# Shaping a minibinder against phosphoheptose isomerase

The target is phosphoheptose isomerase, an enzyme of bacterial heptose biosynthesis.

Its sequence is: MNWQEKIAVHQAVFAQLGEQEATVEAMGAIIVRSLQSGGRIFMAGNGGSAADAQHFAAELTGRFVTERRPLAGIALTTDTSALTAIANDYGYDEVFARQLAGLAQAGDVFVGISTSGNSPNVLKALAVAQEKGVHTLGLSGRDGGKMATLCEHCLVVPSRITAHIQEAHIFAIHHLCALVDQAFPVSASES

The starting binder has 64 residues: SDDELLEYNEEDFFDYLDFLRGVDPAAYKAFDAKEKDGGTDMDTLYNALRKYARKLMRERGYKV

Structure prediction before any mutation:
């Protein structure tokens, strides 16, 4: 496909995301409520979705656009010692689930990121989250996969192409970051 | 050109389907059903899909 064709497909996929506004807003509300209660937001995915997880976590510990206090965003994709040790001893399917089991507690949030909706290590982390009373949110694609059945809310990008799905995922992440920024304003008495 | 017959490309096929899903859901369903049913030669189906999708892209102002 050429550059113009790729733009046309991108815009056609994004035109359909308007139907999922209620889902994305509900995800944002859960994230905000958890952070307000002292909870932590965990996220994980593979390959380009690992970069998306780290991007999201960085926007919480830093900020997105407006000034606010640092917030608890934690990507489970960054500790190569944990990743390699868990993969070697328990299998690669366990690399996010085992970290989540050790770190998360009831009222926290886990955001699973999988373009297929069927990544085994993401699905296992979602199952651990459910068992621990951790809120389960998803960013998926295609038909939503098994991920959609394990999440309280799951954005399902209407595409079969990983690149278009990941472009929509970063768009949704930025919107969630904007909702977080809006919910944590710096008060005038703190200036 | 649109008249150029290409071999089936799976990634481009699903890219064109993604476009149709957004702009012509009836055509999307027709092409998706033919892909799943396996009754049409995939080179033939791909070229028909590509030609139709590119026609709609031009109608929408894309210089394809």
């Amino acid at each position: 496909m050429n550059w113009q064709e790729k733009i046309a497909v991108h815009q056609a996929v994004f035109a359909q995301l308007g139907e999922q506004e209620a889902t994305v807003e509900a995800m944002g509300a859960i994230i905000v409520r958890s952070l307000q209660s002292g909870g932590r937001i965990f996220m994980a995915g593979n390959g380009g979705s690992a970069a998306d997880a780290q991007h999201f976590a960085a926007e919480l510990t830093g900020r997105f656009v407006t000034e606010r206090r640092p917030l608890a965003g934690i990507a489970l994709t960054t500790d190569t010692s944990a990743l390699t040790a868990i993969a070697n001893d328990y299998g690669y399917d366990e690399v996010f689930a085992r970290q989540l089991a050790g770190l998360a507690q009831a009222g926290d949030v886990f955001v699973g990121i999988s373009t297929s909706g069927n990544s085994p290590n993401v699905l296992k982390a979602l199952a651990v989250a459910q068992e621990k009373g951790v809120h389960t949110l998803g960013l998926s694609g295609r038909d939503g996969g098994k991920m959609a059945t394990l999440c309280e809310h799951c954005l399902v990008v209407p595409s079969r192409i990983t690149a278009h799905i990941q472009e929509a995922h970063i768009f949704a992440i930025h919107h969630l970051c904007a909702l977080v920024d809006q919910a944590f304003p710096v008060s005038a008495s703190e200036s | 050109s649109d008249d150029e017959l290409l071999e089936y490309n799976e990634e481009d096929f699903f890219d064109y389907l993604d476009f149709l899903r957004g702009v012509d859901p009836a055509a999307y369903k027709a092409f998706d059903a033919k892909e799943k049913d396996g009754g049409t030669d995939m080179d033939t189906l791909y070229n028909a899909l590509r030609k139709y999708a590119r026609k709609l892209m031009r109608e929408r102002g894309y210089k394809v």

The site combines the target's N-terminal stretch, from Met1 along a helix to Gln16, with the loop from Pro158 to Ile161 and nearby His164. The binder meets it mainly through its first helix, helped by its third helix and tail.

Each round mutates the working design, the best binder so far, which changes only when a variant beats it. All structures and binding effects here are computed estimates that await experimental testing.

## Round 1

Can lysine stand in for arginine in the first helix, with Arg21→Lys? The prediction is about level, so the starting design stays. Arginine rests against the target's Pro158, while lysine only grazes Pro158 and Gln16. That packing seems to count for little here.

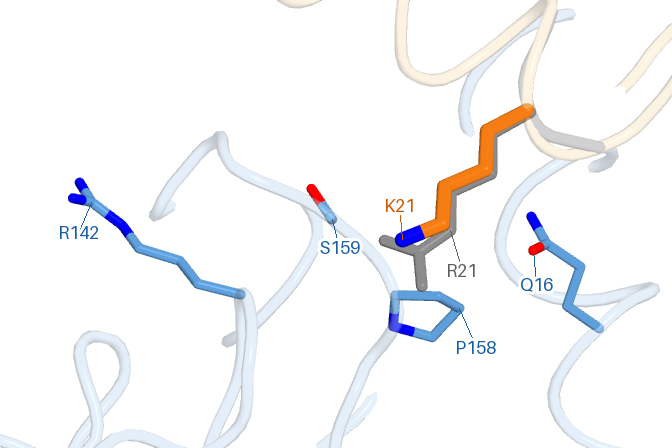
Arg21→Lys near the target's Gln16 and Pro158, with the old side chain gray, the new one orange and target residues blue. Only one of the repeated predictions is pictured each time, with dashes for its possible hydrogen bonds; the description keeps to bonds found in a majority of the models.

## Round 2

What does Tyr16→Ala do in the same helix? It makes a far poorer predicted binder. Tyrosine lies against the target's Met1 and Glu5 and hydrogen-bonds to Glu5. Alanine, lacking both ring and hydroxyl, hardly reaches Met1.

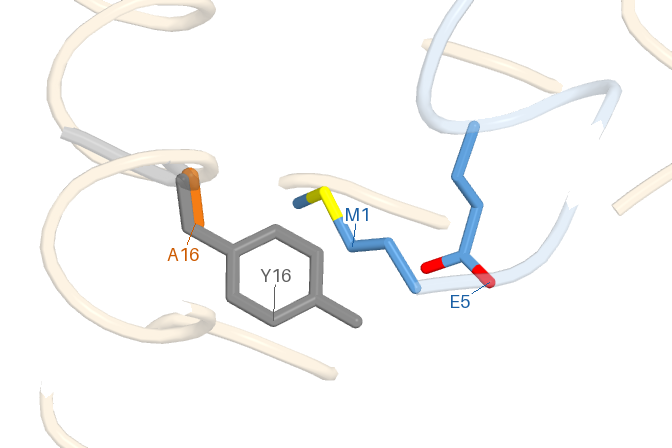
Tyr16→Ala beside the target's Met1 and Glu5.

## Round 3

How does the first-helix pair Asp18→Ser/Val23→Met fare? It comes out behind in the prediction. Serine gives up aspartate's hydrogen bonds to the target's Ser159 and Arg160 backbone, while methionine gains packing against the target's Ala12. The lost bonds are a plausible cause, though the mutations are not separated.

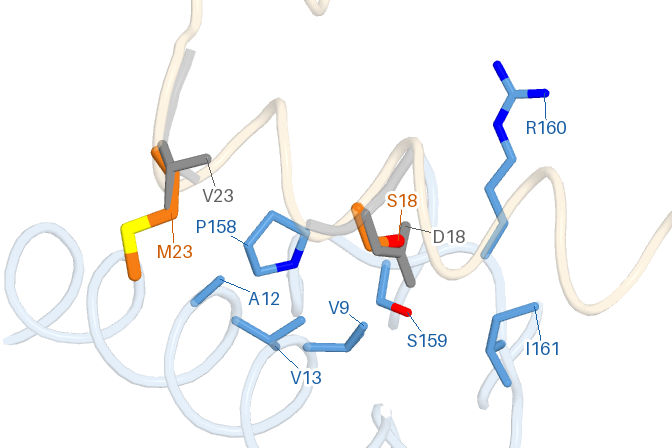
Asp18→Ser/Val23→Met with the target's Ala12, Ser159 and Arg160.

## Round 4

What follows from Asp15→Ser, also in the first helix? This is a better predicted binder and becomes the working design. Aspartate touches the target's Met1 and Ile161 and hydrogen-bonds to His164; serine sits against Met1 and Val9. A small, neutral residue may suit these largely nonpolar neighbors, even at the price of a hydrogen bond.

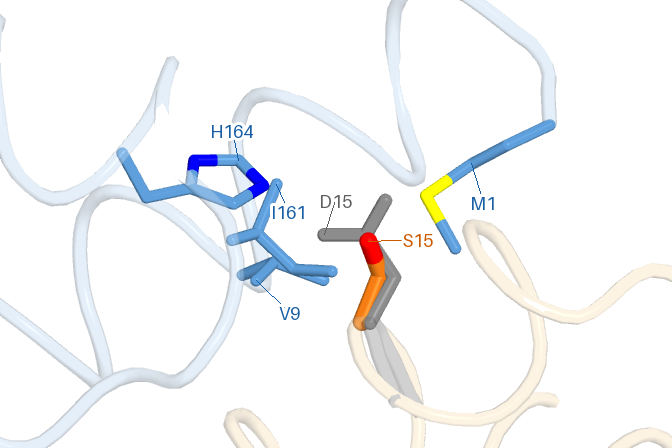
Asp15→Ser among the target's Met1, Val9, Ile161 and His164.

## Round 5

What if aspartate returns alongside a tail mutation, in Ser15→Asp/Val64→Asn? The prediction puts the pair behind. Aspartate regains its bond to the target's His164 but leaves Val9, and asparagine loses valine's contact with the target's Gln4. This agrees with round 4, although the tail may contribute.

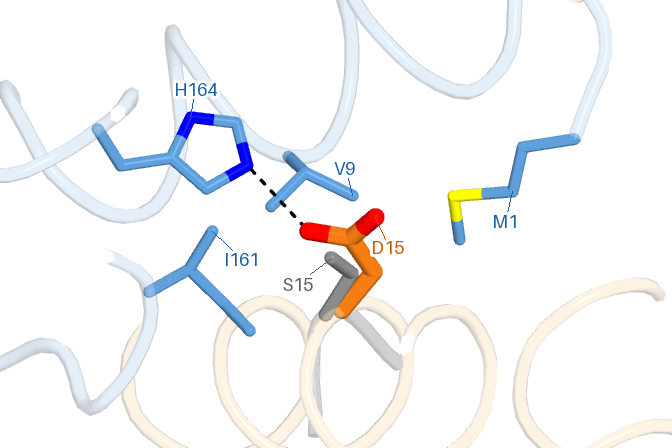
Ser15→Asp with the target's Met1, Val9 and His164.

## Round 6

Where does Asp18→Gly/Arg21→Lys land? It comes out behind in the prediction. Glycine loses the packing on the target's Val13 and the bond to Ser159, and lysine only brushes the target's Gln16 and Pro158. Glycine's flexibility may also loosen the helix.

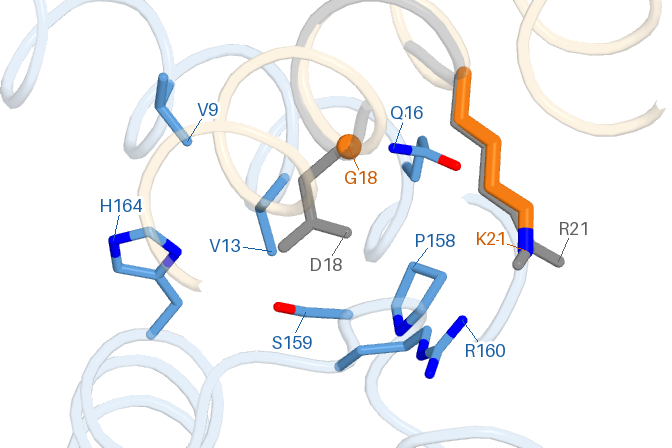
Asp18→Gly/Arg21→Lys near the target's Val13, Gln16, Pro158 and Ser159.

## Round 7

How does a flexible polar side chain compare with a ring, in Tyr16→Gln? The result is a poorer predicted binder. Glutamine skims the target's Met1 and Glu5 without reproducing tyrosine's hydrogen bond, which suggests that polarity alone is not enough.

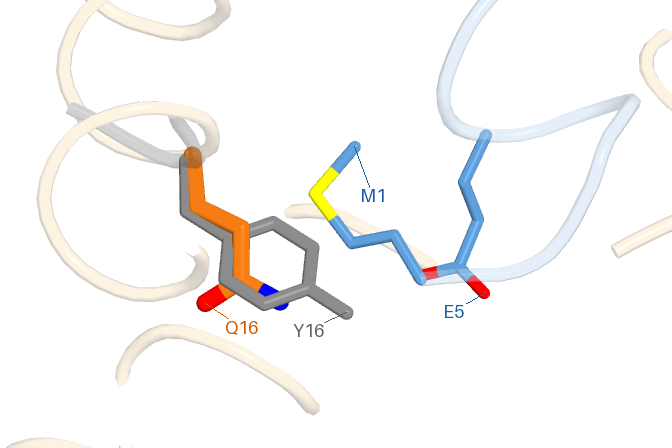
Tyr16→Gln beside the target's Met1 and Glu5.

## Round 8

What does Met57→Phe bring to the third helix? In the prediction, it falls behind. The ring keeps methionine's contacts with the target's Glu5 and Ala8 and adds Val9, but the binder's Ser15, Arg54 and Tyr62 each lose packing. The rigid ring may nudge the interface out of place.

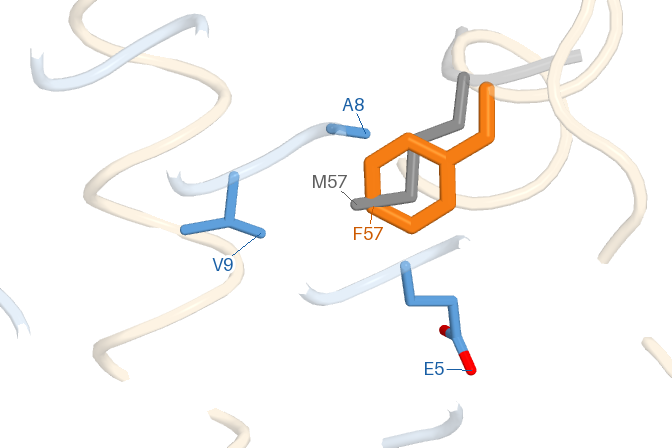
Met57→Phe against the target's Glu5, Ala8 and Val9.

## Round 9

What happens when Asp18→Met/Arg54→Trp removes charges from the first and third helices? The design becomes a poorer predicted binder. Methionine touches the target's Ser159 without bonding to it, and tryptophan replaces a salt bridge to the target's Glu5 with a hydrogen bond. Either mutation could be responsible.

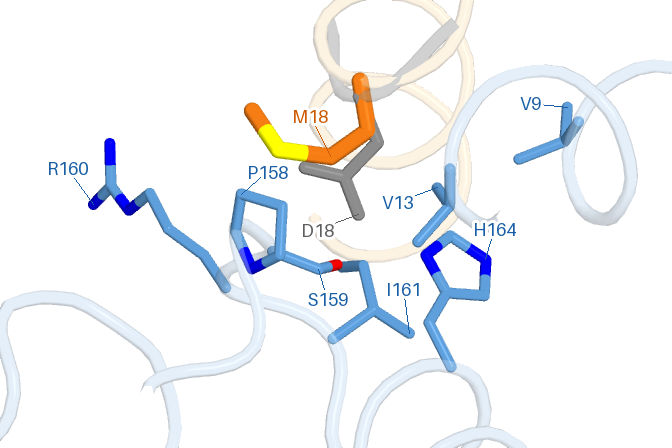
Asp18→Met near the target's Val13 and Ser159.

## Round 10

How does the first helix take Ser15→Met/Phe19→Tyr? This pair comes out behind in the prediction. Methionine leaves the target's Val9 and extends to Ile161 and His164, perhaps crowding them. Tyrosine keeps phenylalanine's contacts with the target's Ala8, Val9 and Ala12, but brings a hydroxyl to a nonpolar patch.

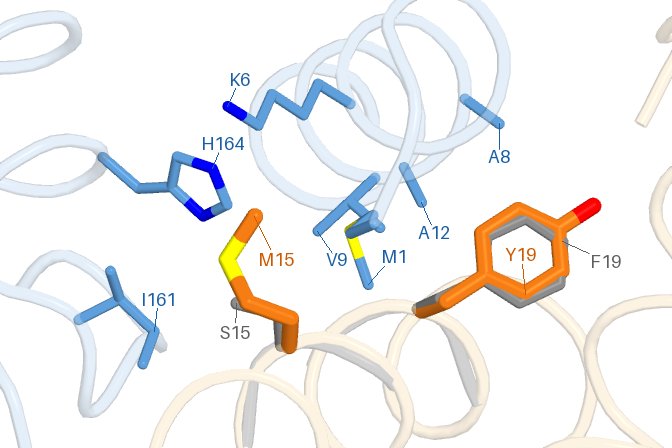
Ser15→Met/Phe19→Tyr with the target's Ala8, Val9, Ala12, Ile161 and His164.

## Round 11

Can one hydrophobic residue replace another, in Phe19→Leu? Leucine gives a poorer predicted binder. It still meets the target's Ala8 and Val9 but falls short of Ala12, so the broader ring probably covers this helix face better.

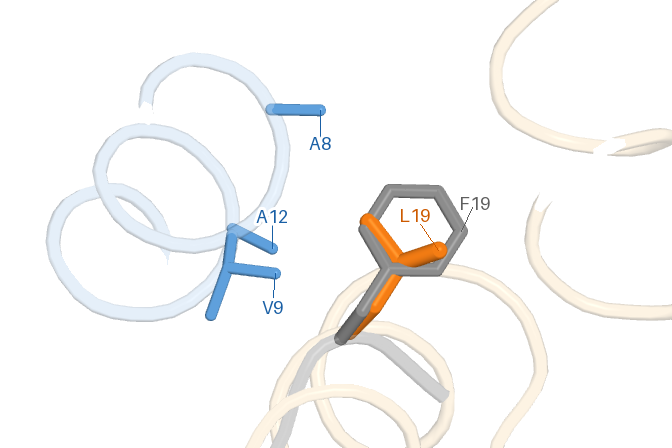
Phe19→Leu facing the target's Ala8, Val9 and Ala12.

## Round 12

What does a negative charge do in the first helix, with Phe14→Glu? Predicted binding is about unchanged, and the mutation is not kept. Both side chains lie against the target's Arg160 and Ile161. The binder's Asp18 and Tyr28 gain hydrogen bonds to that arginine, with no evident net benefit.

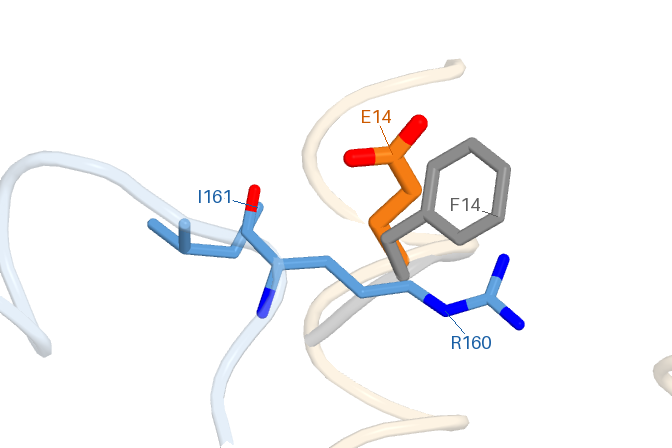
Phe14→Glu beside the target's Arg160 and Ile161.

## Round 13

And with a positive neighbor, in Phe14→Glu/Ser15→Lys? The combination is a poorer predicted binder. Glutamate now forms a salt bridge with the target's Arg160, while lysine reaches the target's Met1, Ile161 and His164. Since glutamate alone makes little difference, lysine's bulk or charge is the likelier cause.

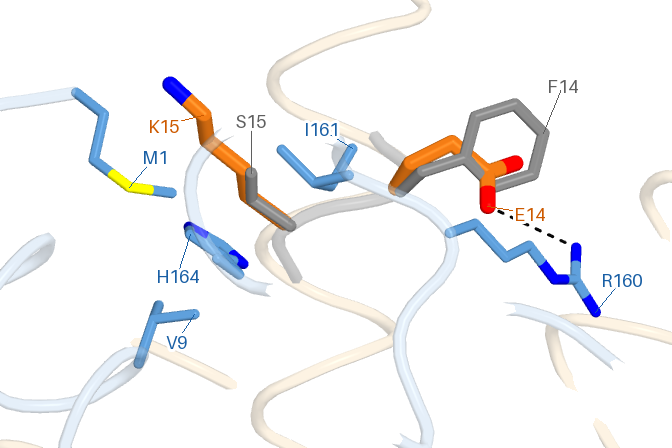
Phe14→Glu/Ser15→Lys among the target's Met1, Arg160, Ile161 and His164.

## Round 14

How does the third helix respond to Arg54→Tyr? The designs come out roughly even in the prediction, and arginine stays. Tyrosine still leans on the target's Glu5 and hydrogen-bonds to it, apparently a fair exchange for the salt bridge.

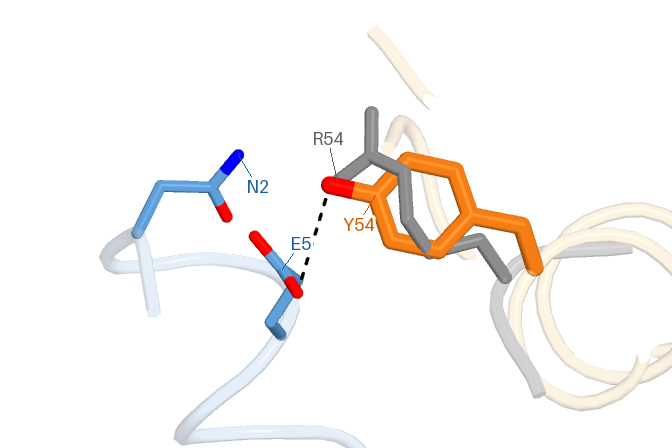
Arg54→Tyr near the target's Asn2 and Glu5.

## Round 15

What comes of the nonpolar substitution Ser15→Leu? It lands far behind in the prediction. Like methionine and lysine, leucine trades the target's Val9 for Ile161 and His164. Touching more residues need not mean fitting better, and this branched side chain is probably too bulky for the space.

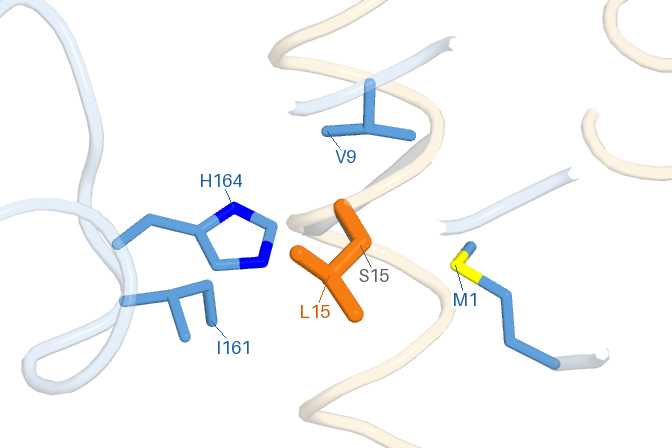
Ser15→Leu among the target's Met1, Val9, Ile161 and His164.

## Round 16

Does an added hydroxyl matter, in Phe14→Tyr? The variant is about as good a predicted binder, so phenylalanine remains. Both rings rest on the target's Arg160 and Ile161, and the hydroxyl finds no bonding partner on the target.

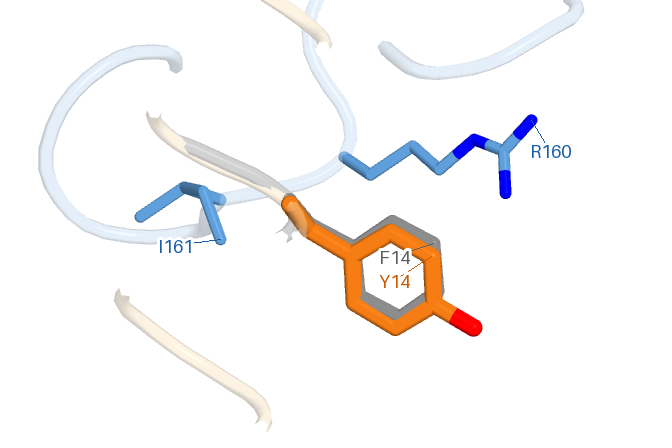
Phe14→Tyr beside the target's Arg160 and Ile161.

## Round 17

What about Asp12→Glu/Tyr62→Phe, in the first helix and tail? The pair comes out ahead in the prediction and joins Ser15 in the working design. Glutamate keeps the hydrogen bond to the target's Met1 backbone, with less packing. Phenylalanine stays against the target's Ile7, Ala8 and Gln11 but drops the bond to Gln11. Elsewhere, the binder's Arg21 gains a hydrogen bond to the target's Gln16. A plain ring may suit its partly nonpolar patch, but the contacts do not clearly explain the gain, and neither mutation can be credited alone.

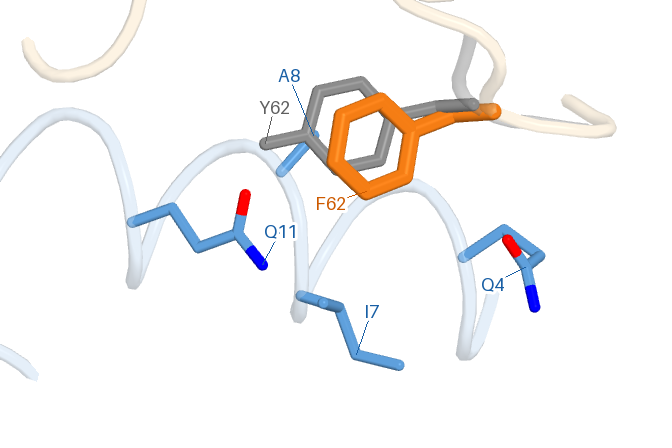
Tyr62→Phe with the target's Gln4, Ile7, Ala8 and Gln11.

## Round 18

How does Arg21→Lys fare in this working design? Here it makes a poorer predicted binder. Arginine now hydrogen-bonds to the target's Gln16 and packs against both Gln16 and Pro158, which lysine scarcely reaches. Arginine has more to lose than in round 1, which may explain the different outcome.

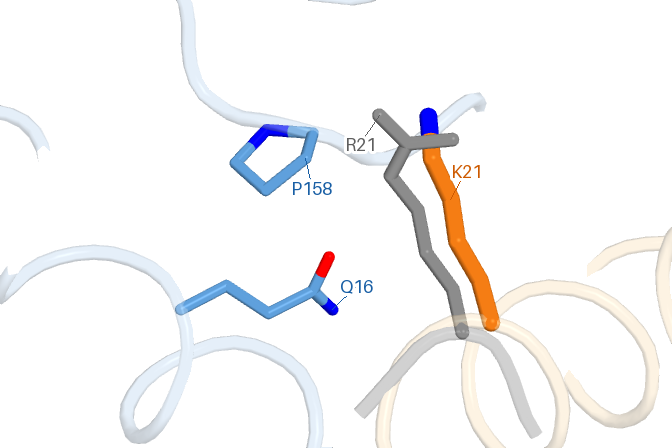
Arg21→Lys beside the target's Gln16 and Pro158.

## What this target wants

The best predicted binder overall is the design from round 17, carrying Asp12→Glu/Asp15→Ser/Tyr62→Phe.

Its sequence is: SDDELLEYNEEEFFSYLDFLRGVDPAAYKAFDAKEKDGGTDMDTLYNALRKYARKLMRERGFKV

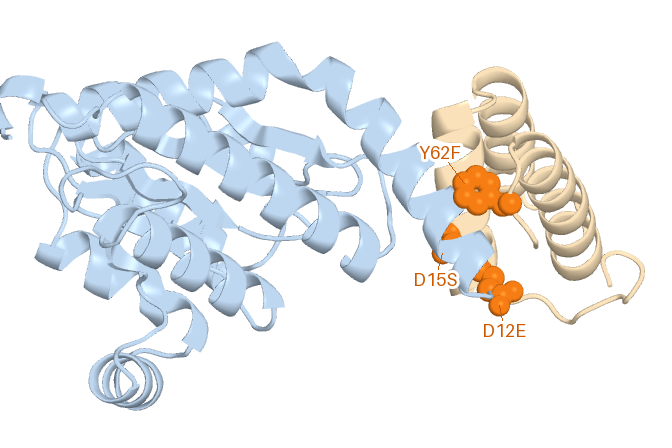
The final complex, with the target pale blue, the binder pale orange and side chains that differ from the start as orange spheres.

The predictions favor aromatic rings along the target's N-terminal stretch: the binder's Tyr16 against Met1 and Glu5, and its Phe19 against Ala8 and Val9. Beside them, binder position 15 does best with small, neutral serine. Polar anchors appear to hold the other side of the site, where the binder's Asp18 bonds to the target's Ser159 and His164, and the binder's Arg21 to the target's Gln16.

Elsewhere on the binder, the predictions prefer flexible Met57 to a ring and favor Glu12 and Phe62 as a pair. Position 14 accepts phenylalanine, tyrosine or glutamate, and position 54 accepts arginine or tyrosine as a partner for the target's Glu5. They weigh against bulk or charge at binder position 15, removing the rings at 16 and 19, and combinations that strip Asp18 of its hydrogen bonds.